The target was a Cupin 2 conserved barrel domain-containing protein from Gordonia, possibly a single domain of it. Its binding site combined nonpolar and charged residues on β-strands and neighbouring loops.

Target sequence: MTARASNVAEWTEVGGLDAIEDGPRADRPLVKVEAREDGVTVVRIAFTGGQRMPDHQAAQPILIMGQHGRVEVNIAGTAVAVTPGRAVHIAANVRHELSAQDAASVTLLVLNSAEA

Starting minibinder, 87 residues: MSEEEIERLAREAYREFRERLRRRGRGEEVSAEELNRILSDITEELIYYLEEKARKGNSKAARLYKLIQREGPNGEAYRVVRRVARR

Predicted starting complex, target first:
Amino acid sequence: MTARASNVAEWTEVGGLDAIEDGPRADRPLVKVEAREDGVTVVRIAFTGGQRMPDHQAAQPILIMGQHGRVEVNIAGTAVAVTPGRAVHIAANVRHELSAQDAASVTLLVLNSAEA
Amino acid sequence: MSEEEIERLAREAYREFRERLRRRGRGEEVSAEELNRILSDITEELIYYLEEKARKGNSKAARLYKLIQREGPNGEAYRVVRRVARR
Repeated sequence: MTARASNVAEWTEVGGLDAIEDGPRADRPLVKVEAREDGVTVVRIAFTGGQRMPDHQAAQPILIMGQHGRVEVNIAGTAVAVTPGRAVHIAANVRHELSAQDAASVTLLVLNSAEA
Repeated sequence: MSEEEIERLAREAYREFRERLRRRGRGEEVSAEELNRILSDITEELIYYLEEKARKGNSKAARLYKLIQREGPNGEAYRVVRRVARR
């Protein structure tokens, strides 16, 4: 058994994306993979106040969407505020870093089908 | 190994690769090393997964991984794996 072992759903729900961390944490924000589907990996990044996700880059394009609070996204020296209802697309291999002064969360989508 | 068999093995590996995250539970915290792999090219992440499975004794993964290494990035096996991973 079974005929269901390899079935790819036509749709899936991803919840909890606006969850935040409300207690002390170490020097890094919480990073969790919430879903991996064809063409996309959904990552939740949850900050407590004062945390940074330092200087990173992805080999594939990403979209960072605001879910709770305010996250500053520094992209090649330019700061962009990401809040609920806002997002920033970052091309492959472009360096970025994230920070938050207060509790906040974003969804980072890795666009796995795209190359540039 | 035939192109048809390469594709079948690649699709099986890809399905297992995707299910790995589901088995670890939703929202399981990732390490810095795992985050770096997630941010890398998904084809390379899948090949890394194949190497891990081969080291743990998976014969199907070992056959596919060795073929990729022998043929190199311009070979048929790599091209098929890339097509599967990036769908």

Every structure and outcome here came from computation, and no binding was measured. Each design made two swaps in the best binder so far, called the reference.

## Design 1

Glutamate 28, which grazed target Val31, Lys32 and Val33, went to aspartate, and glutamate 45, salt-bridged to target Arg36, to phenylalanine. Predicted binding was far weaker, and no reliable pose emerged. Losing the salt bridge was a plausible cause, though neither swap was tested alone.

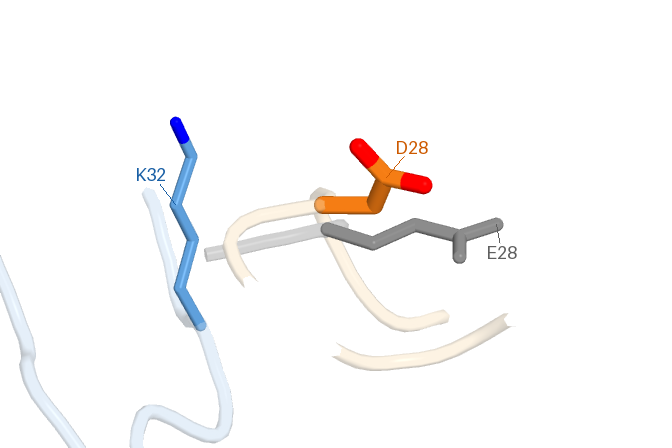
Glutamate 28 to aspartate near target Lys32, with the old side chain gray, the new one orange and the target blue. The close-ups each come from a single predicted structure, whose polar contacts are dashed; some don't hold up in repeat predictions, and the text doesn't count them.

## Design 2

Glutamate 28 went to arginine, and leucine 35, resting against target Val31 and Met53 from helix 2, to phenylalanine. Predicted affinity increased, and this design became the reference. Arg28 formed a backbone hydrogen bond with target Val33, while Phe35 kept leucine's partners and added target Val43. Better strand pairing, fuller coverage of the nonpolar patch, or both may have helped.

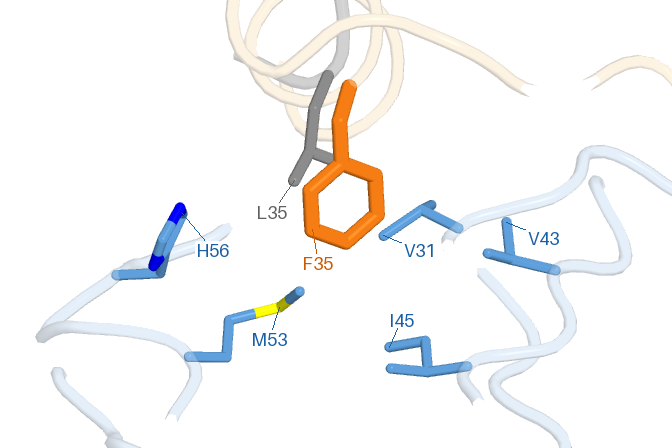
Leucine 35 to phenylalanine beside target Val31, Val43 and Met53.

## Design 3

Glutamate 29, lying against target Leu30, went to valine. Arginine 86, which touched target Gln60 and hydrogen-bonded to the Ala114 backbone, went to serine. The pair underperformed in silico. Val29 added contact with target Lys32, but Ser86 had no lasting partner, probably because it was too short.

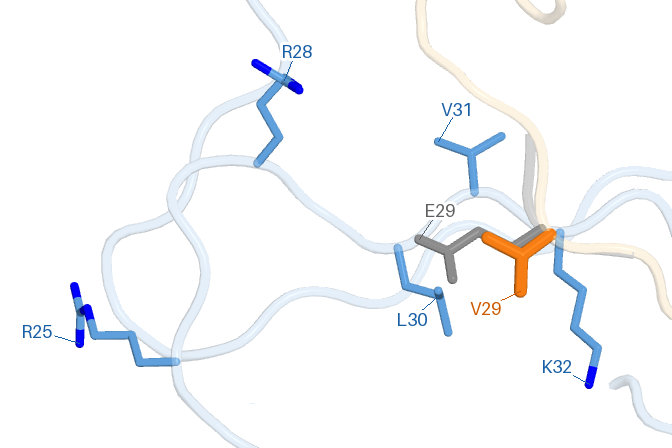
Glutamate 29 to valine near target Leu30 and Lys32.

## Design 4

Arginine 18, hydrogen-bonded to the target backbone at Arg36 and Glu37, went to tryptophan, and arginine 86 to asparagine. The modelled interaction weakened. Trp18 lay against target Glu37 and Asp38 without those bonds, and Asn86 lost steady contact. Both arginines may have suited these acidic surroundings better.

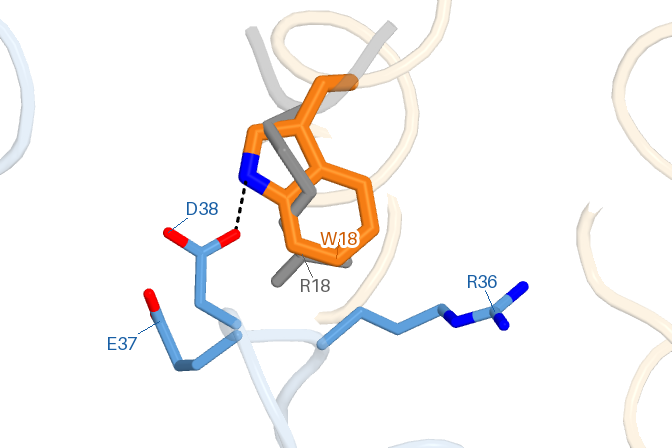
Arginine 18 to tryptophan beside target Arg36, Glu37 and Asp38.

## Design 5

Arginine 28, backbone-paired with target Val33, went to tryptophan, and arginine 87, just reaching target Ser113, to tyrosine. Predicted affinity fell sharply. Trp28 kept the pairing and leaned on target Val33 and Arg36, while Tyr87 stayed peripheral. Binder Val30 lost contact with Val33, and binder Ile42 its bond to target Gln60, so the bulky ring may have disturbed the fit.

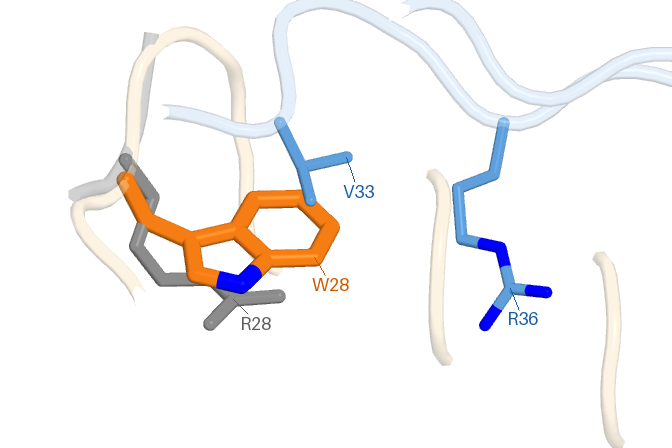
Arginine 28 to tryptophan beside target Val33 and Arg36.

## Design 6

Phenylalanine 35, on the nonpolar patch, returned to leucine, and aspartate 41, skimming target Ala59 and Gln60, went to threonine. Predicted binding was essentially unchanged, and the reference stood. Leu35 gave up target Val43, and Thr41 remained marginal. Either leucine was adequate or threonine offset its cost.

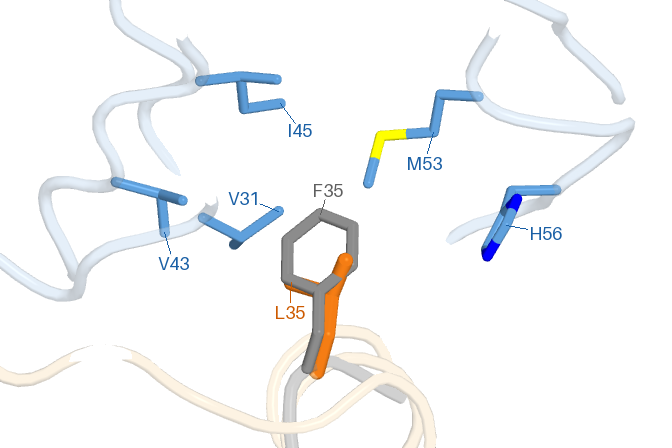
Phenylalanine 35 to leucine near target Val31, Val43 and Met53.

## Design 7

Glycine 27, backbone-paired with target Val33, went to aspartate, and isoleucine 42, touching target Gln60 and Asn112, to alanine. The swaps were predicted to destabilize the complex severely. No dependable pose remained to explain why, but aspartate might have strained the strand, and alanine offered less surface for packing.

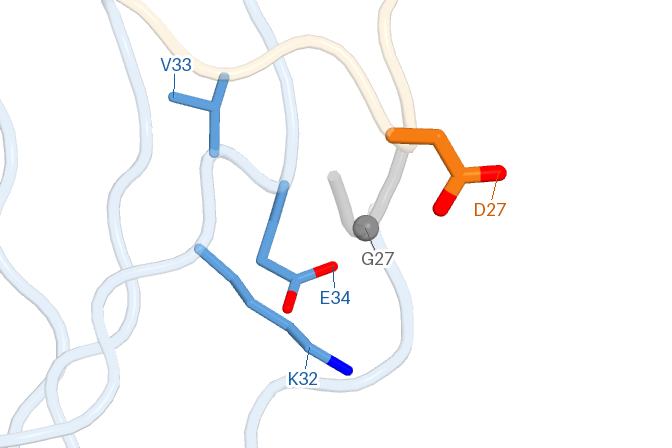
Glycine 27 to aspartate, laid onto the earlier pose, near target Lys32, Val33 and Glu34.

## Design 8

Leucine 21, against target Arg36, went to arginine, and the marginal aspartate 41 to threonine. The design outperformed the reference in silico and replaced it. Arg21 stayed against Arg36 despite their like charges, and Thr41 still made little contact. Binder Gly25 gained a backbone bond with target Ala35, and binder Ile38 met Arg36, although binder Tyr14 and Arg18 lost hydrogen bonds. Longer backbone pairing may have helped, but the swapped residues' own contacts did not explain the gain.

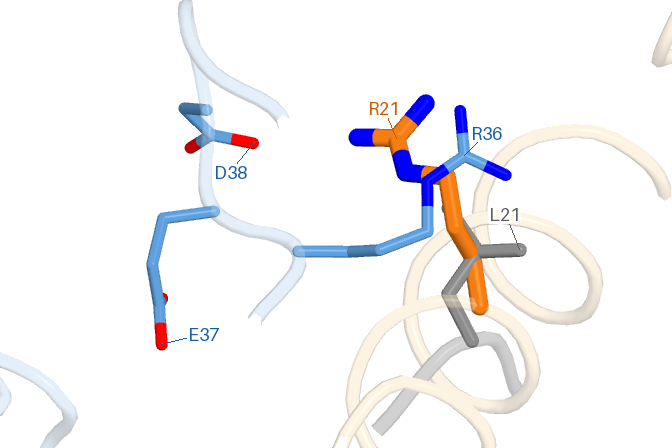
Leucine 21 to arginine near target Arg36, Glu37 and Asp38.

## Design 9

Alanine 32, brushing target Arg28, went to methionine, and arginine 55, without a steady target partner, to glutamate. Predicted affinity held level, and neither swap was kept. Met32 reached target Arg28 and Met53 while Glu55 stayed unengaged, so added contact brought no evident benefit.

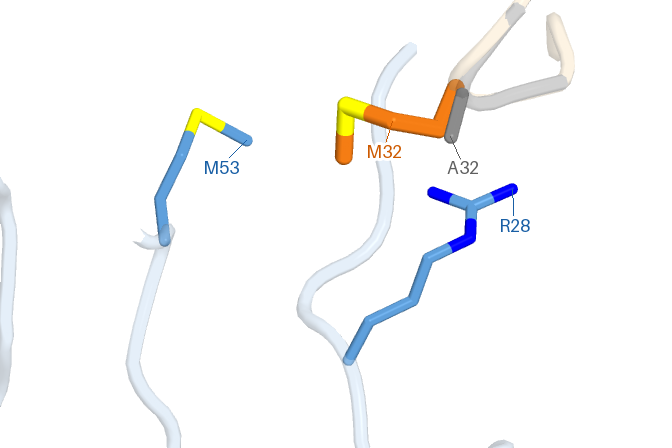
Alanine 32 to methionine beside target Arg28 and Met53.

## Design 10

Glutamate 29, beside target Leu30, went to glycine, and phenylalanine 35, covering target Val31, Val43 and Met53, to threonine. The modelled interaction became far weaker, with no trustworthy pose. Glycine may have loosened the binder's strand, and small, polar threonine probably covered the patch poorly.

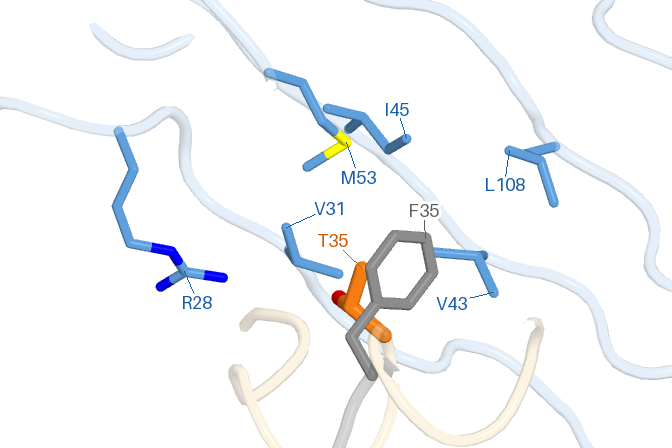
Phenylalanine 35 to threonine, laid onto the earlier pose, near target Val31, Val43 and Met53.

## Design 11

Glutamine 69 went to glutamate and valine 81 to leucine; neither had consistently touched the target. Predicted binding stayed about the same, leaving the reference in place. Both new side chains also stayed out of the interface, which likely explained the tolerance.

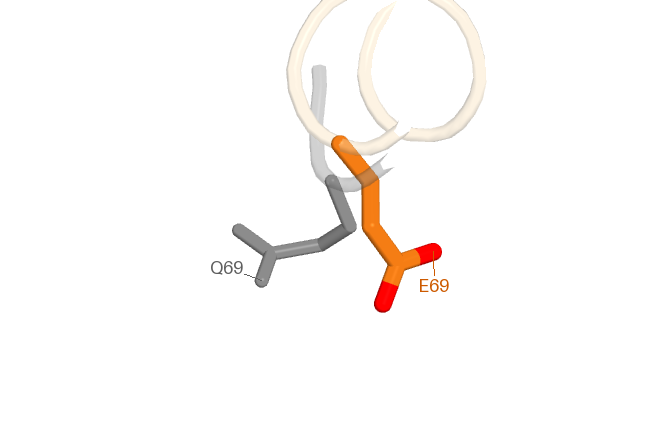
Glutamine 69 to glutamate, with no target residue close enough to draw.

## Design 12

Arginine 26, loosely touching target Glu34, Glu37 and others, went to lysine, and phenylalanine 35, on the nonpolar patch, to glutamine. The design underperformed badly in silico. Lys26 only skirted target Val33 and Glu34, and Gln35 retained just target Val31. A polar amide was probably a poor substitute for the ring against Val43 and Met53.

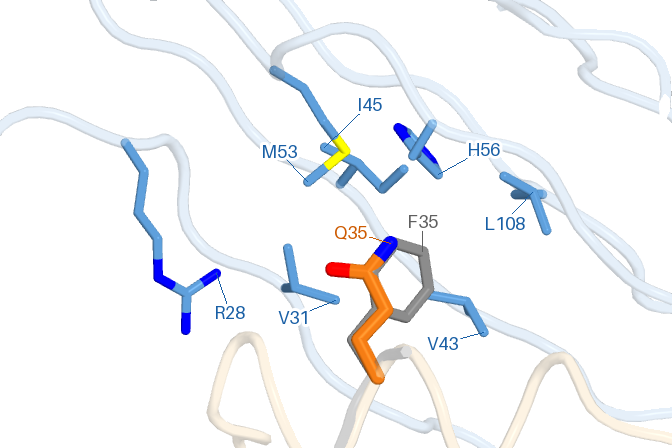
Phenylalanine 35 to glutamine near target Val31, Val43 and Met53.

## Design 13

Glycine 27, paired with target Val33, went to aspartate, and phenylalanine 35 to leucine. Predicted affinity decreased. Asp27 kept the pairing and bridged to target Lys32, but sat near the like-charged target Glu34, while Leu35 again lost target Val43. Since design 6 tolerated leucine, aspartate was the likelier liability. The surviving pose also suggested that Ala42 had contributed to the larger loss in design 7.

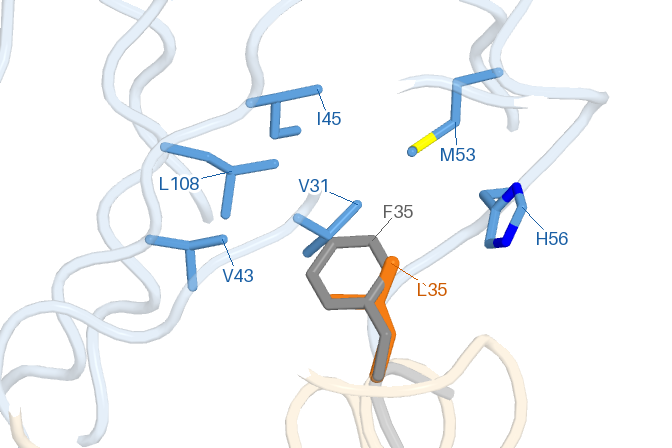
Phenylalanine 35 to leucine beside target Val31, Val43, Met53 and Leu108.

## Design 14

Arginine 22, salt-bridged to target Glu37, went to proline, and arginine 87, grazing target Ser113, to histidine. Predicted binding was much weaker. Pro22 met target Arg36, His87 had no steady partner, and the binder shifted, losing the salt bridge and the backbone bonds of its Gly25 and Gly27. Proline probably distorted helix 1 just ahead of these residues.

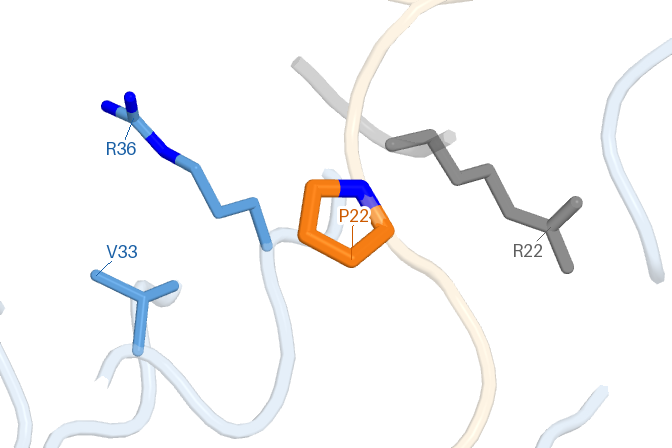
Arginine 22 to proline near target Val33 and Arg36, with the old binder laid onto the new pose.

## Design 15

Arginine 22, the partner of target Glu37, went to phenylalanine, and isoleucine 38, against target Arg36 and Thr41, to methionine. These swaps were predicted to destabilize the complex greatly. Phe22 lay along target Arg36, Glu37 and Asp38 with no charge to offer, and Met38 traded target Thr41 for Val33. Both replacements of Arg22 had removed the salt bridge, suggesting that it mattered.

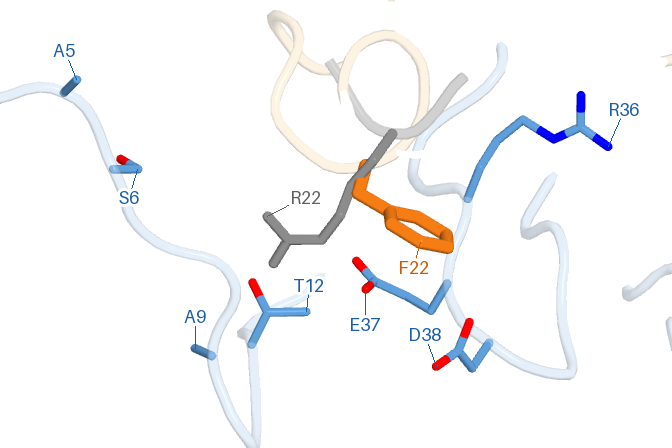
Arginine 22 to phenylalanine near target Arg36, Glu37 and Asp38.

## Design 16

Glutamate 29, touching target Leu30, went to valine, and alanine 32, near target Arg28, to methionine. The modelled interaction was about as strong as before, and the reference remained. Val29 added target Lys32, and Met32 met target Arg28 and Met53. Valine's apparent harmlessness pointed to the loss of binder Arg86 as the trouble in design 3.

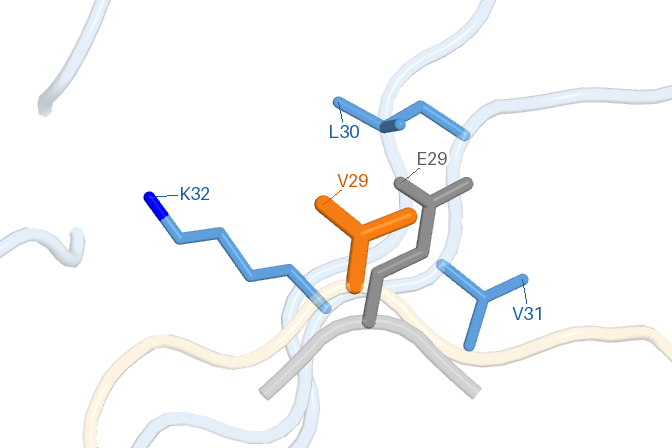
Glutamate 29 to valine beside target Leu30, Val31 and Lys32.

## Design 17

Arginine 18, now salt-bridged to target Asp38, went to asparagine, and glycine 27, paired with target Val33, to tyrosine. Predicted affinity dropped steeply. Asn18 lost steady contact. Tyr27 reached target Glu21, Leu30, Lys32 and Arg44, but backbone bonds at binder positions 25 and 27 disappeared. The new contacts apparently could not replace the pairing and the salt bridge.

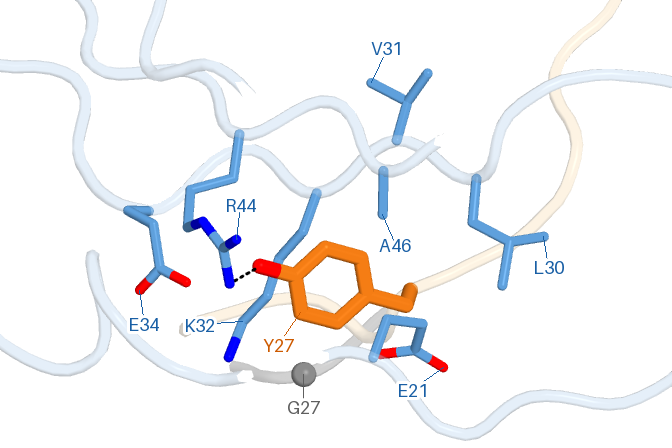
Glycine 27 to tyrosine near target Glu21, Leu30, Lys32 and Arg44, with the old binder laid onto the new pose.

## What the predictions favored

Design 8 was the best overall, with a confidently modelled interface and far stronger predicted binding than the start. It carried leucine 21 to arginine, glutamate 28 to arginine, leucine 35 to phenylalanine and aspartate 41 to threonine.

Final sequence: MSEEEIERLAREAYREFRERRRRRGRGREVSAEEFNRILSTITEELIYYLEEKARKGNSKAARLYKLIQREGPNGEAYRVVRRVARR

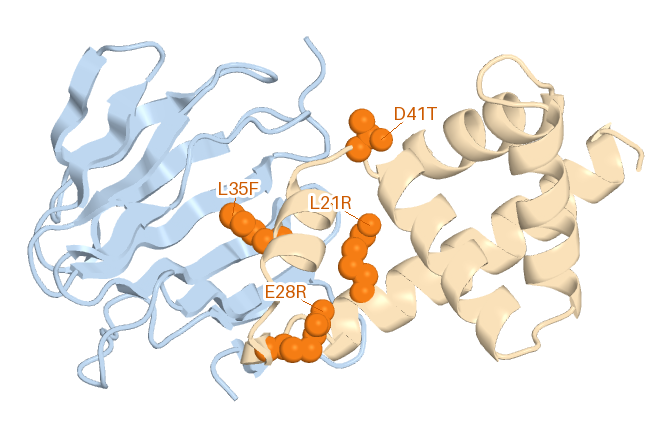
The final complex, with the target pale blue, the binder pale orange and side chains changed from the start as orange spheres.

The predictions favored a binder whose backbone, at Gly25, Gly27, Arg28 and Val30, paired with the target strand from Val31 to Ala35. Beside it, position 35 needed a sizeable nonpolar side chain, phenylalanine or perhaps leucine, for the patch around target Val31 and Met53. Binder Ile38, Leu39 and Ile42 extended the packing to target Thr41, Ala58 and Asn112, respectively. Complementary charges completed the interface, with binder Arg18 and Arg22 facing target Asp38 and Glu37, and binder Glu45 facing target Arg36. Binder Arg86 also seemed worth keeping, although it lacked a steady contact in the final model.

Because swaps came in pairs, individual blame remained an inference. The predictions nevertheless argued against polar residues at binder position 35, bulk or negative charge at 27, tryptophan at 28, trimming Ile42, and giving up the salt bridges for aromatic contact or a helix-breaking proline.